Interviewer: The target is a lysozyme inhibitor LprI family protein from Enterobacteriaceae, possibly one domain of it: MRVMMMLLMLFSDLSYATDLECNKVQSSDQVYLCSKQSLEASDKKLNQEYRELLKSVSVQYSSHERLKDEFIKKIKISQRSWIDFRDKNCEVLSYQIDVGTHAYETSINLCKDKMTQERSKELGLILN

The starting binder is a 112-residue nanobody: EVQLVESGGGLVQAGGSLRLSCVASGISYFLFAMAWYRQPPGNERDWVATIMGSSLYYADSVKGRFTVSRDNAKNTLYLQMNSLEPEDTATYYCWDVIRKIWGQGTLVTVSS

The predicted pose of the binder on its target:
């Protein structure tokens, strides 16, 4: 009976999947990969804050249907405009870095991450 | 042209404190990835700390003693060094991780 060693190689590959952890960031490659992760997290939080805001408006204005619908509409338009501004603003602030490099993508990610964290706080203040 | 200039090094007794500054000039940016390195006499540069956005990372040898902070309005990175030991004697450099630019360094000497 030939014992296949394929299971040992699969186990070894799983062990190396943790080499890119974001708990000790010291190289430019780690900064690049972990900046993506940070933006993904702040985007997720922003979407959560946005959903909670719309829910809170629906509750507070439940007996004022027209005012509720208008407020929700204004929030949605404001948020779409803000996303477009964030994306364009970060391109401006990253303009002097060569497009198509990890440095460029890192600059974009960290710029968007900061703006997105600040926006989440702003949304939290609308109904307080 | 972007330049990094460190300052605040000097001679300090063991157990003392120093605060290093790294001023970035040539471009006004907020929130990039910056690091501190140090080069002990006759040795290679060793990583000390990184700031990436709002996240802070430290080498085990300096955890609890050193603190990185940033003042975005002054375009300045800080390294607060407390409980200094003779083994902390080195030239300290700031490093822009995105642009791959080194500062010129500032010498810290810790005497016993």
């Amino acid at each position: 009976m030939r014992v296949m060693m394929m299971l040992l190689m699969l186990f070894s590959d799983l062990s190396y999947a943790t080499d890119l952890e974001c708990n000790k960031v010291q190289s430019s490659d780690q900064v690049y990969l972990c900046s993506k992760q940070s933006l993904e997290a702040s985007d997720k939080k922003l979407n959560q804050e946005y959903r909670e805001l719309l829910k809170s408006v629906s509750v507070q204005y439940s007996s004022h249907e027209r005012l509720k619908d208008e407020f929700i509409k204004k929030i949605k338009i404001s948020q779409r405009s803000w996303i477009d501004f964030r994306d364009k603003n970060c391109e401006v602030l990253s303009y002097q870095i060569d497009v198509g490099t990890h440095a460029y993508e890192t600059s974009i990610n960290l710029c968007k991450d900061k703006m997105t964290q600040e926006r989440s706080k702003e949304l939290g203040l609308i109904l307080n | 042209e972007v330049q990094l200039v460190e300052s605040g090094g000097g001679l300090v007794q063991a157990g003392g404190s120093l605060r290093l500054s790294c001023v970035a000039s040539g471009i006004s940016y907020f929130l990039f990835a910056m690091a501190w390195y140090r080069q002990p006499p006759g040795n290679e540069r060793d990583w000390v700390a990184t700031i990436m956005g709002s996240s802070l990372y430290y080498a085990d040898s300096v955890k609890g003693r050193f603190t990185v902070s940033r003042d975005n309005a002054k375009n300045t990175l800080y390294l607060q060094m407390n409980s200094l030991e003779p083994e902390d004697t080195a030239t300290y450099y700031c490093w822009d991780v995105i642009r791959k630019i080194w500062g010129q360094g500032t010498l810290v000497t810790v005497s016993s």

With each chain numbered sequentially, not by an antibody scheme, how does the binder sit?

Designer: In its model, Met52 of CDR2 lies against the target's helical residues Val31, Cys34, Ser35 and Leu110. Binder Tyr57 covers a target loop at Asn23, Lys24 and Val25. Along that loop, binder Thr50 and Tyr37 hydrogen-bond to the backbone of Val25 and Gln26 respectively, and binder Trp47 rests on Gln26. Phe30 of CDR1 meets target Leu93 and Lys114. In CDR3, Val97 touches target Ser28 and Val31, and Ile98 touches target Ala103, Thr106 and Ser107.

None of these binders has been made or assayed; structures and outcomes alike are computed.

Interviewer: Tell me whether leucine in place of Met52 leaves the nanobody binding the target better or worse.

Designer: Far worse, by prediction. Methionine reaches four helical target residues, while the leucine variant has no reliable placement. A branched side chain may fit poorly where a slender, flexible one lies. The starting design remains the current lead.

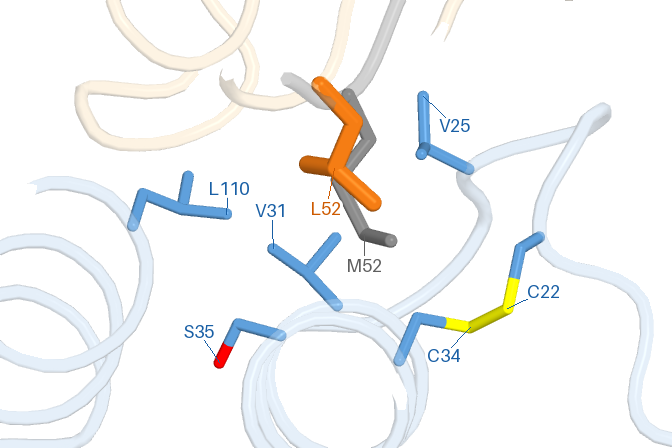
Leucine (orange) in place of Met52 (gray), with target residues including Val31, Cys34, Ser35 and Leu110 in blue. Each close-up shows one of several predicted models, with close polar atoms joined by dashes; the description keeps to bonds found in a majority of the models.

Interviewer: Does binding rise with methionine in place of Tyr57?

Designer: No, it is predicted to fall. Methionine keeps target Asn23 and Val25 but loses Lys24, and binder Met52 loses target Ser35. A flat ring probably covers this loop better.

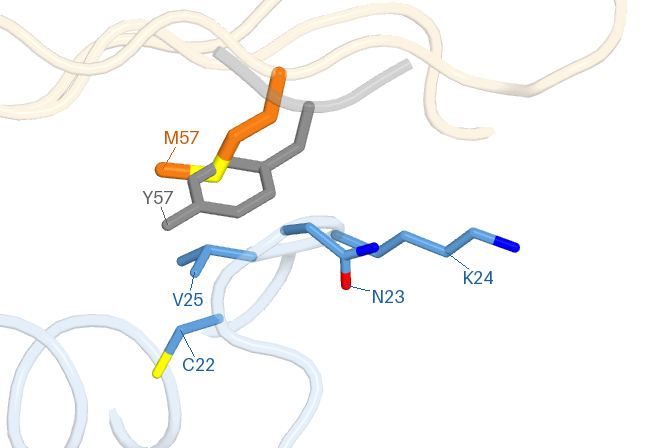
Methionine in place of Tyr57, beside target Cys22 through Val25.

Interviewer: Should glutamine in place of Tyr57 be avoided?

Designer: Yes, predicted binding drops. Glutamine hydrogen-bonds to the backbone of target Cys22 and Val25, but the same Lys24 and Ser35 contacts disappear. The new bonds apparently don't make up for the ring.

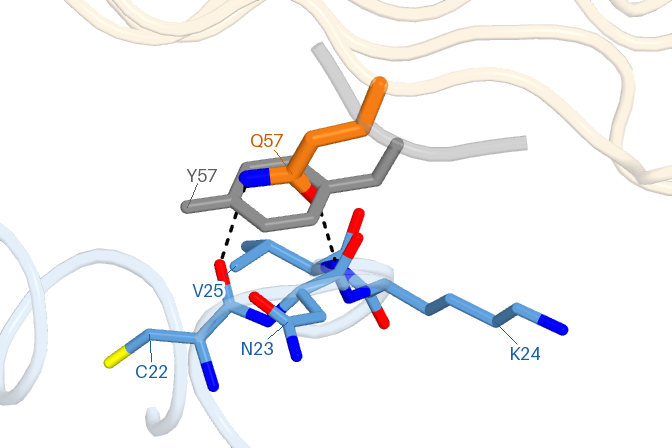
Glutamine in place of Tyr57, beside target Cys22 through Val25.

Interviewer: Would you keep a variant with tyrosine in place of Phe30, tryptophan in place of Tyr57 and glutamine in place of Val97?

Designer: Drop it; modelled binding suffers badly. Contact residues in all three CDRs change together and no dependable pose emerges, so this step can't assign blame.

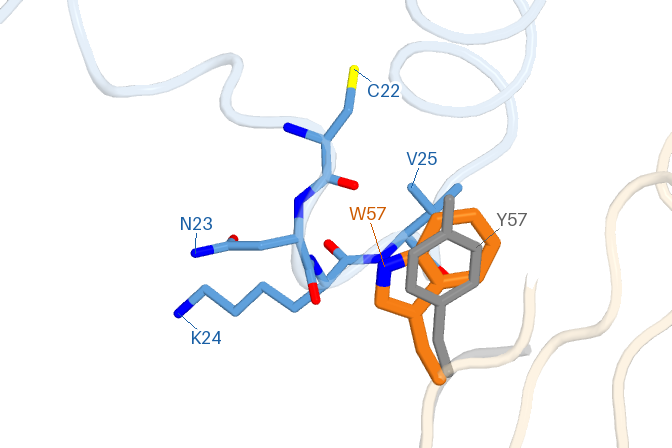
Tryptophan in place of Tyr57, overlaid on the earlier design's pose near target Cys22 through Val25.

Interviewer: How would you classify threonine in place of Ile27, tyrosine in place of Phe30 and methionine in place of Tyr57?

Designer: Detrimental to predicted affinity. Threonine grazes target Gln96, where isoleucine has no steady partner. Binder Tyr30 keeps target Leu93 but loses Lys114, and Met52 again loses target Ser35. The methionine edit is unfavorable alone, so the CDR1 edits' share is unclear.

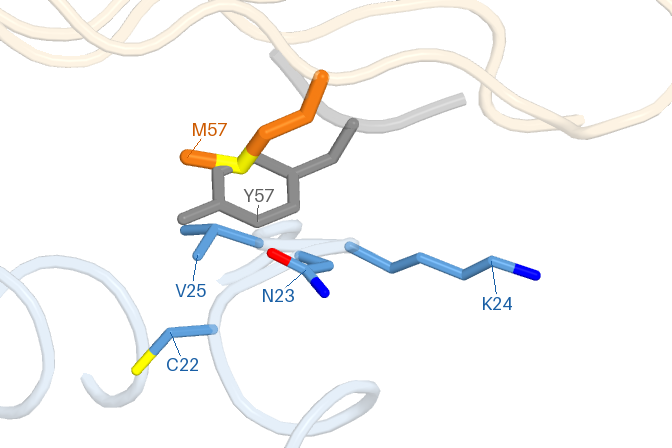
Methionine in place of Tyr57, with target Asn23, Lys24 and Val25.

Interviewer: Is binding better or worse with tryptophan in place of Tyr29, histidine in place of Phe32 and glycine in place of Thr50?

Designer: Worse, as computed. Binder position 29 stays marginal, and histidine hydrogen-bonds to target Ser107, which phenylalanine only brushes. Glycine gives up threonine's bond and packing with target Val25. That may be the cost, although binder Trp47 picks up a bond to the same backbone.

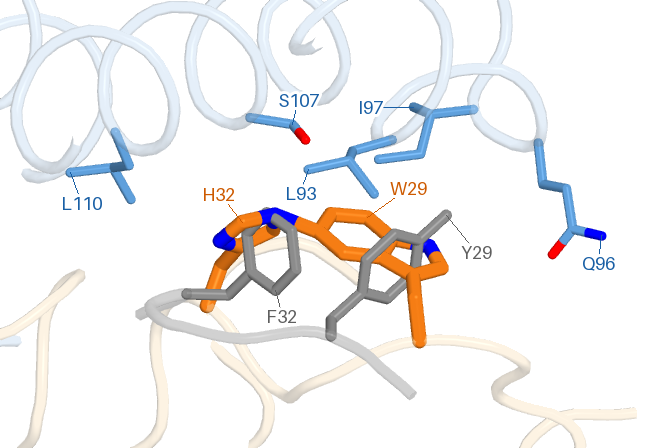
Histidine in place of Phe32 and tryptophan in place of Tyr29, near target Gln96, Ser107 and Leu110.

Interviewer: Does binding rise with leucine in place of Tyr29, alanine in place of Thr50 and threonine in place of Val97?

Designer: No, the prediction falls sharply, with no convincing pose. Alanine removes a hydroxyl beside target Val25, and threonine adds one beside nonpolar target Val31. Either could matter, but neither is isolated.

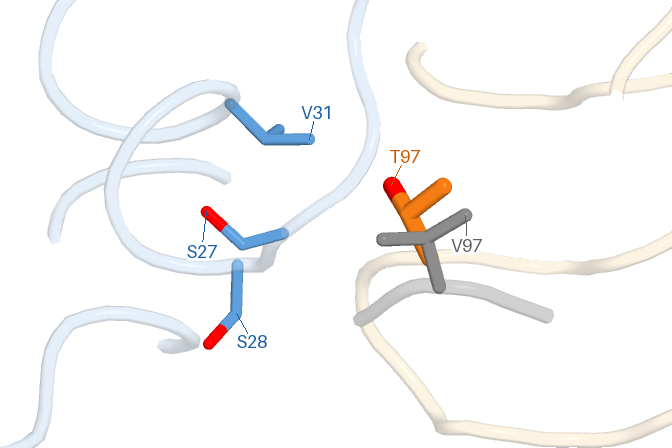
Threonine in place of Val97, near target Ser27, Ser28 and Val31.

Interviewer: Should tyrosine in place of Gly53 be avoided?

Designer: Yes, expected binding drops steeply. This CDR2 glycine just grazes target Leu110, and the tyrosine variant can't be placed reliably. Its large, rigid ring may not fit against that helix.

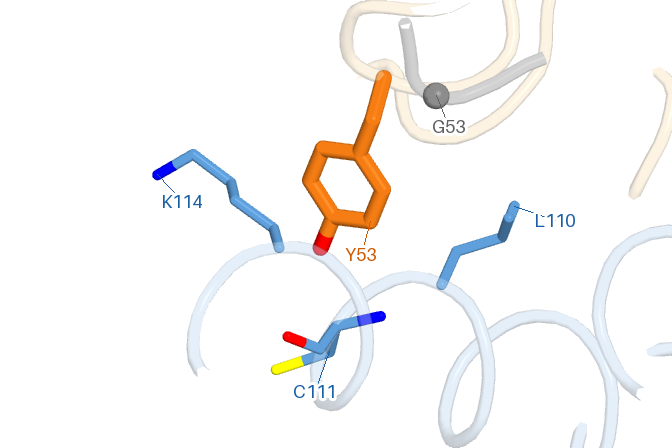
Tyrosine in place of Gly53, near target Leu110, Cys111 and Lys114.

Interviewer: Would you keep or drop tryptophan in place of Tyr57 on its own?

Designer: Keep it; predicted binding improves, making this the current lead. Tryptophan still covers target Lys24 and Val25 and adds hydrogen bonds to the backbone of Cys22 and Asn23. It seems to combine aromatic packing with the bonding that an exposed loop backbone invites.

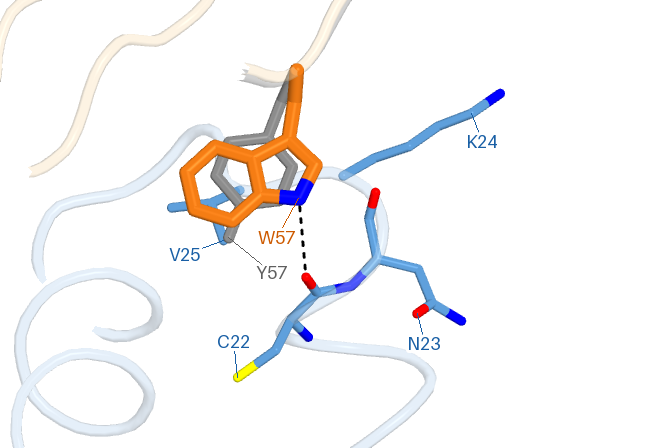
Tryptophan in place of Tyr57, beside target Cys22 through Val25.

Interviewer: Is isoleucine in place of Phe32 enhancing, neutral or detrimental?

Designer: Detrimental, in the model. In the current lead, this CDR1 phenylalanine lies on target Leu110 and Cys111. Isoleucine trades Cys111 for Ser107, suggesting that a shorter, branched chain spans the patch less well.

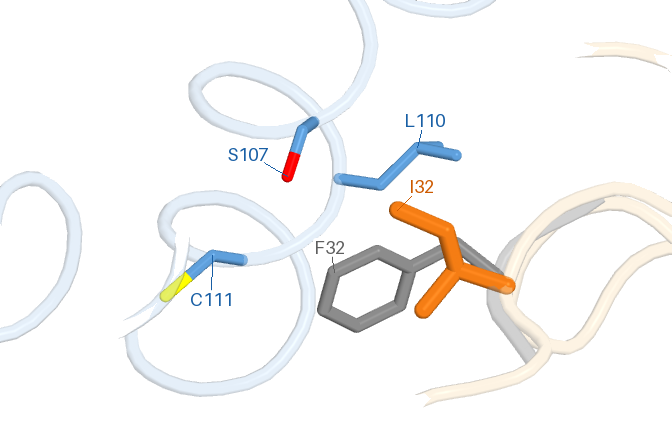
Isoleucine in place of Phe32, with target Ser107, Leu110 and Cys111.

Interviewer: And is tryptophan in place of Phe32 better or worse?

Designer: Neither; predicted binding looks about equal. Tryptophan keeps target Leu110 and Cys111 and also reaches Lys114, with no evident benefit. The current lead keeps phenylalanine.

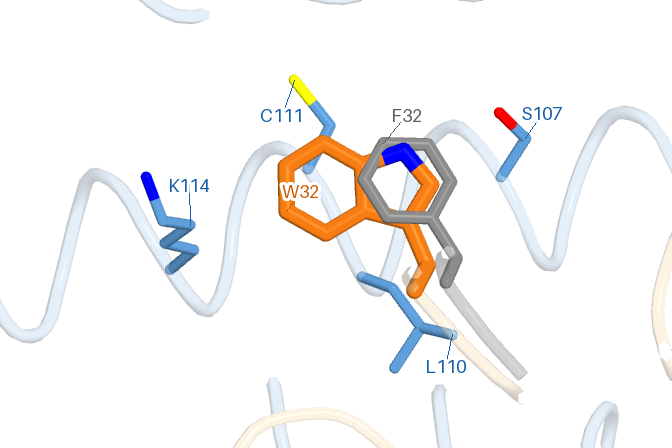
Tryptophan in place of Phe32, with target Leu110, Cys111 and Lys114.

Interviewer: Does binding rise with glutamine in place of Phe30, isoleucine in place of Ala33 and tryptophan in place of Met52?

Designer: No, computed binding falls heavily, and the pose is uncertain. The edits remove a ring from target Lys114 and enlarge two side chains facing target Val31 and Leu110. Crowding is plausible, though no single edit can be blamed.

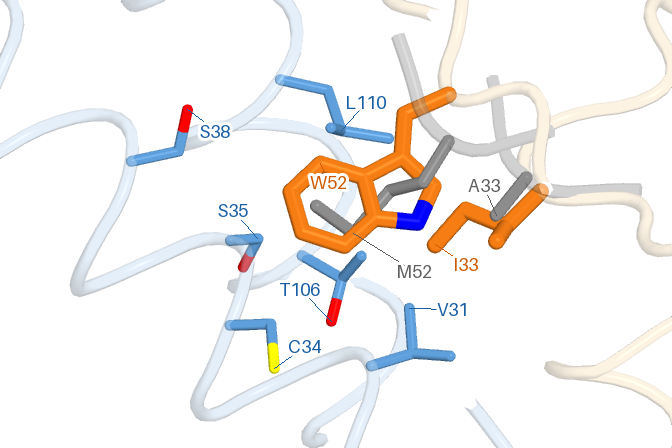
Tryptophan in place of Met52 and isoleucine in place of Ala33, near target Val31, Cys34 and Leu110.

Interviewer: Should serine in place of Arg99 be avoided?

Designer: Yes, predicted binding drops greatly. The variant has no trustworthy pose, yet this CDR3 arginine only skims target Ile97. The contacts don't explain the loss.

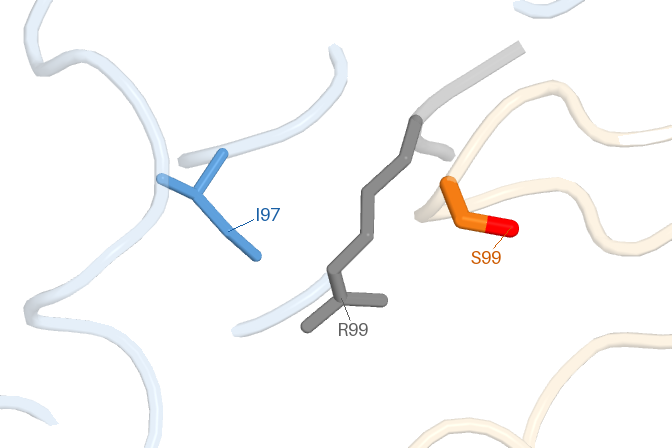
Serine in place of Arg99, near target Ile97.

Interviewer: Would you keep tryptophan in place of Phe32, tyrosine in place of Val97 and leucine in place of Ile98 together?

Designer: Keep them; modelled binding improves, and all three enter the current lead. Tyrosine retains target Ser28 and Val31, adds Gln26 and Ser27, and bonds to Ser28 through its own backbone. Leucine adds target Ser107 to Ala103 and Thr106, while tryptophan adds target Ser107 and Lys114. Tryptophan alone looks neutral, so the gain probably involves CDR3, whose two edits can't be separated here.

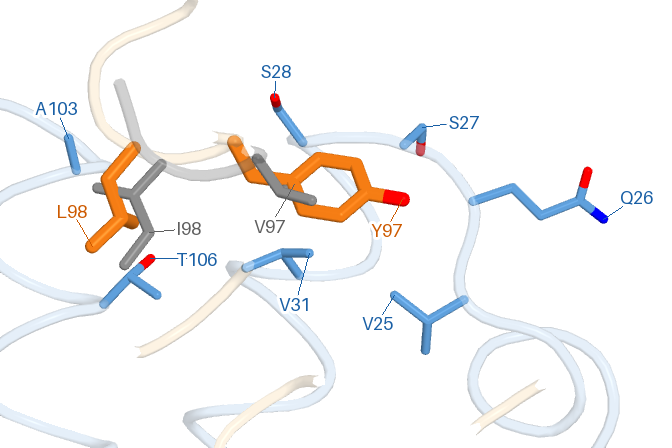
Tyrosine in place of Val97 and leucine in place of Ile98, with target Ser27, Ser28, Val31, Ala103 and Thr106.

Interviewer: How would you classify leucine in place of Gly53?

Designer: Enhancing, by prediction, so it joins the current lead. Where glycine hardly reaches target Leu110, leucine rests against Leu110, Asp113 and Lys114, presumably using the charged residues' hydrocarbon stems. Binder Tyr29, Trp32 and Tyr97 lose target Leu93, Ser107 and Gln26 respectively. Leucine may adapt where tyrosine's ring can't, though the surrounding binder also differs between those steps.

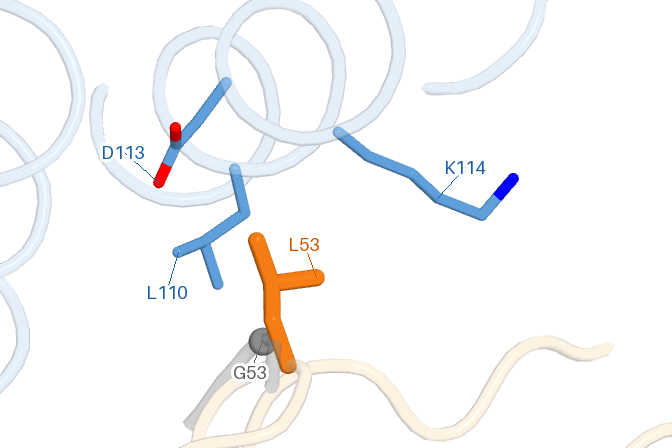
Leucine in place of Gly53, with target Leu110, Asp113 and Lys114.

Interviewer: With arginine in place of Leu98, does the nanobody bind the target better or worse than the current lead?

Designer: Far worse, the model says. Leucine sits against target Thr106 and Ser107, while the arginine variant finds no settled pose. A long, charged chain is probably hard to accommodate there.

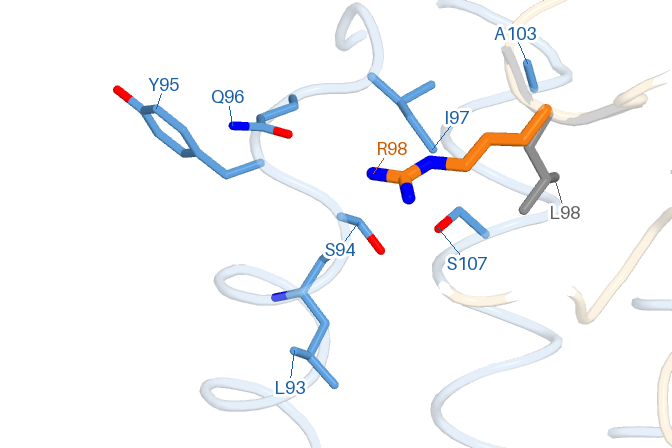
Arginine in place of Leu98, overlaid on the earlier design's pose near target Leu93 through Ile97, Ala103 and Ser107.

Interviewer: Does binding rise with leucine in place of Met52, serine in place of Trp57 and valine in place of Tyr97?

Designer: No, it is predicted to fall a long way. Leucine loses target Ser35, valine loses target Ser27 and Ser28, and serine still bonds to the loop backbone but lacks a ring. Binder Tyr37 also loses its bond to target Gln26, and Trp32 its contact with target Leu93. The damage may be shared, though the leucine edit is already strongly unfavorable alone.

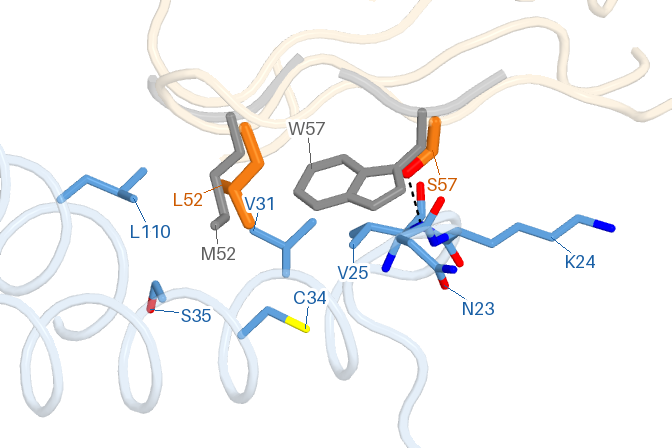
Leucine in place of Met52 and serine in place of Trp57, near target Asn23 through Val25, Val31, Ser35 and Leu110.

Interviewer: Should isoleucine in place of Met52 be avoided?

Designer: Yes, computed binding drops sharply. Isoleucine keeps target Val31 and Leu110 but misses Cys34 and Ser35. As with leucine, being hydrophobic seems insufficient without methionine's reach.

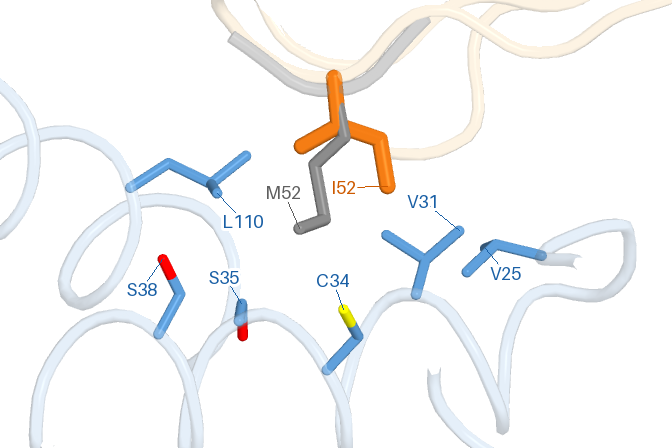
Isoleucine in place of Met52, with target Val31, Cys34, Ser35 and Leu110.

Interviewer: Would you keep or drop serine in place of Leu98?

Designer: Drop it; predicted binding suffers severely. Serine leaves target Thr106 and Ser107 and merely brushes Gln96 and Ile97, while binder Met52 loses target Val31. Together with the arginine result, this suggests that position 98 needs nonpolar bulk.

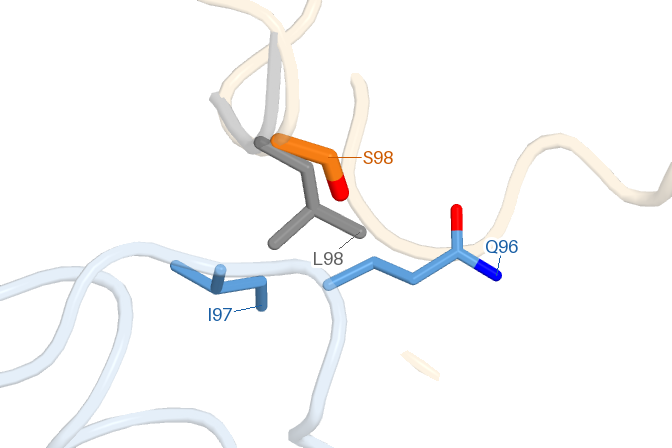
Serine in place of Leu98, near target Gln96 and Ile97, with the old binder overlaid on the new pose.

Interviewer: Which design comes out best overall?

Designer: The one carrying Trp32, Leu53, Trp57, Tyr97 and Leu98: EVQLVESGGGLVQAGGSLRLSCVASGISYFLWAMAWYRQPPGNERDWVATIMLSSLWYADSVKGRFTVSRDNAKNTLYLQMNSLEPEDTATYYCWDYLRKIWGQGTLVTVSS

It is predicted to bind far better than the start, with a confidently modelled interface.

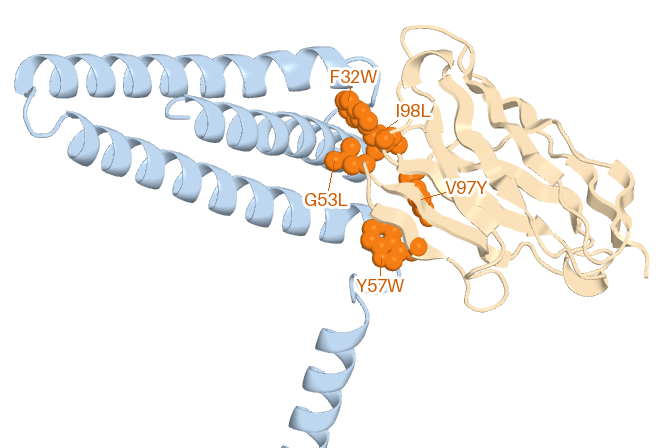
The final complex, with the target pale blue, the binder pale orange and side chains that differ from the start as orange spheres.

Interviewer: What does this target want from a binder?

Designer: Against its helices, the predictions favor unbranched methionine at binder position 52, leucine at 53 and phenylalanine or tryptophan at 32. In CDR3 they favor leucine or isoleucine at 98 and tyrosine at 97, the latter supported only in combination.

Along the target's loop, they favor tryptophan at binder position 57, offering both a ring and hydrogen bonds. The best model also retains the bonds from binder Tyr37 and Thr50 and the packing from Trp47, while binder Asp60 forms a salt bridge with target Lys24.

The predictions argue against branching at 52, tyrosine at 53, losing the ring at 57, a charged or small polar residue at 98, and serine in place of Arg99, however little that arginine appears to touch.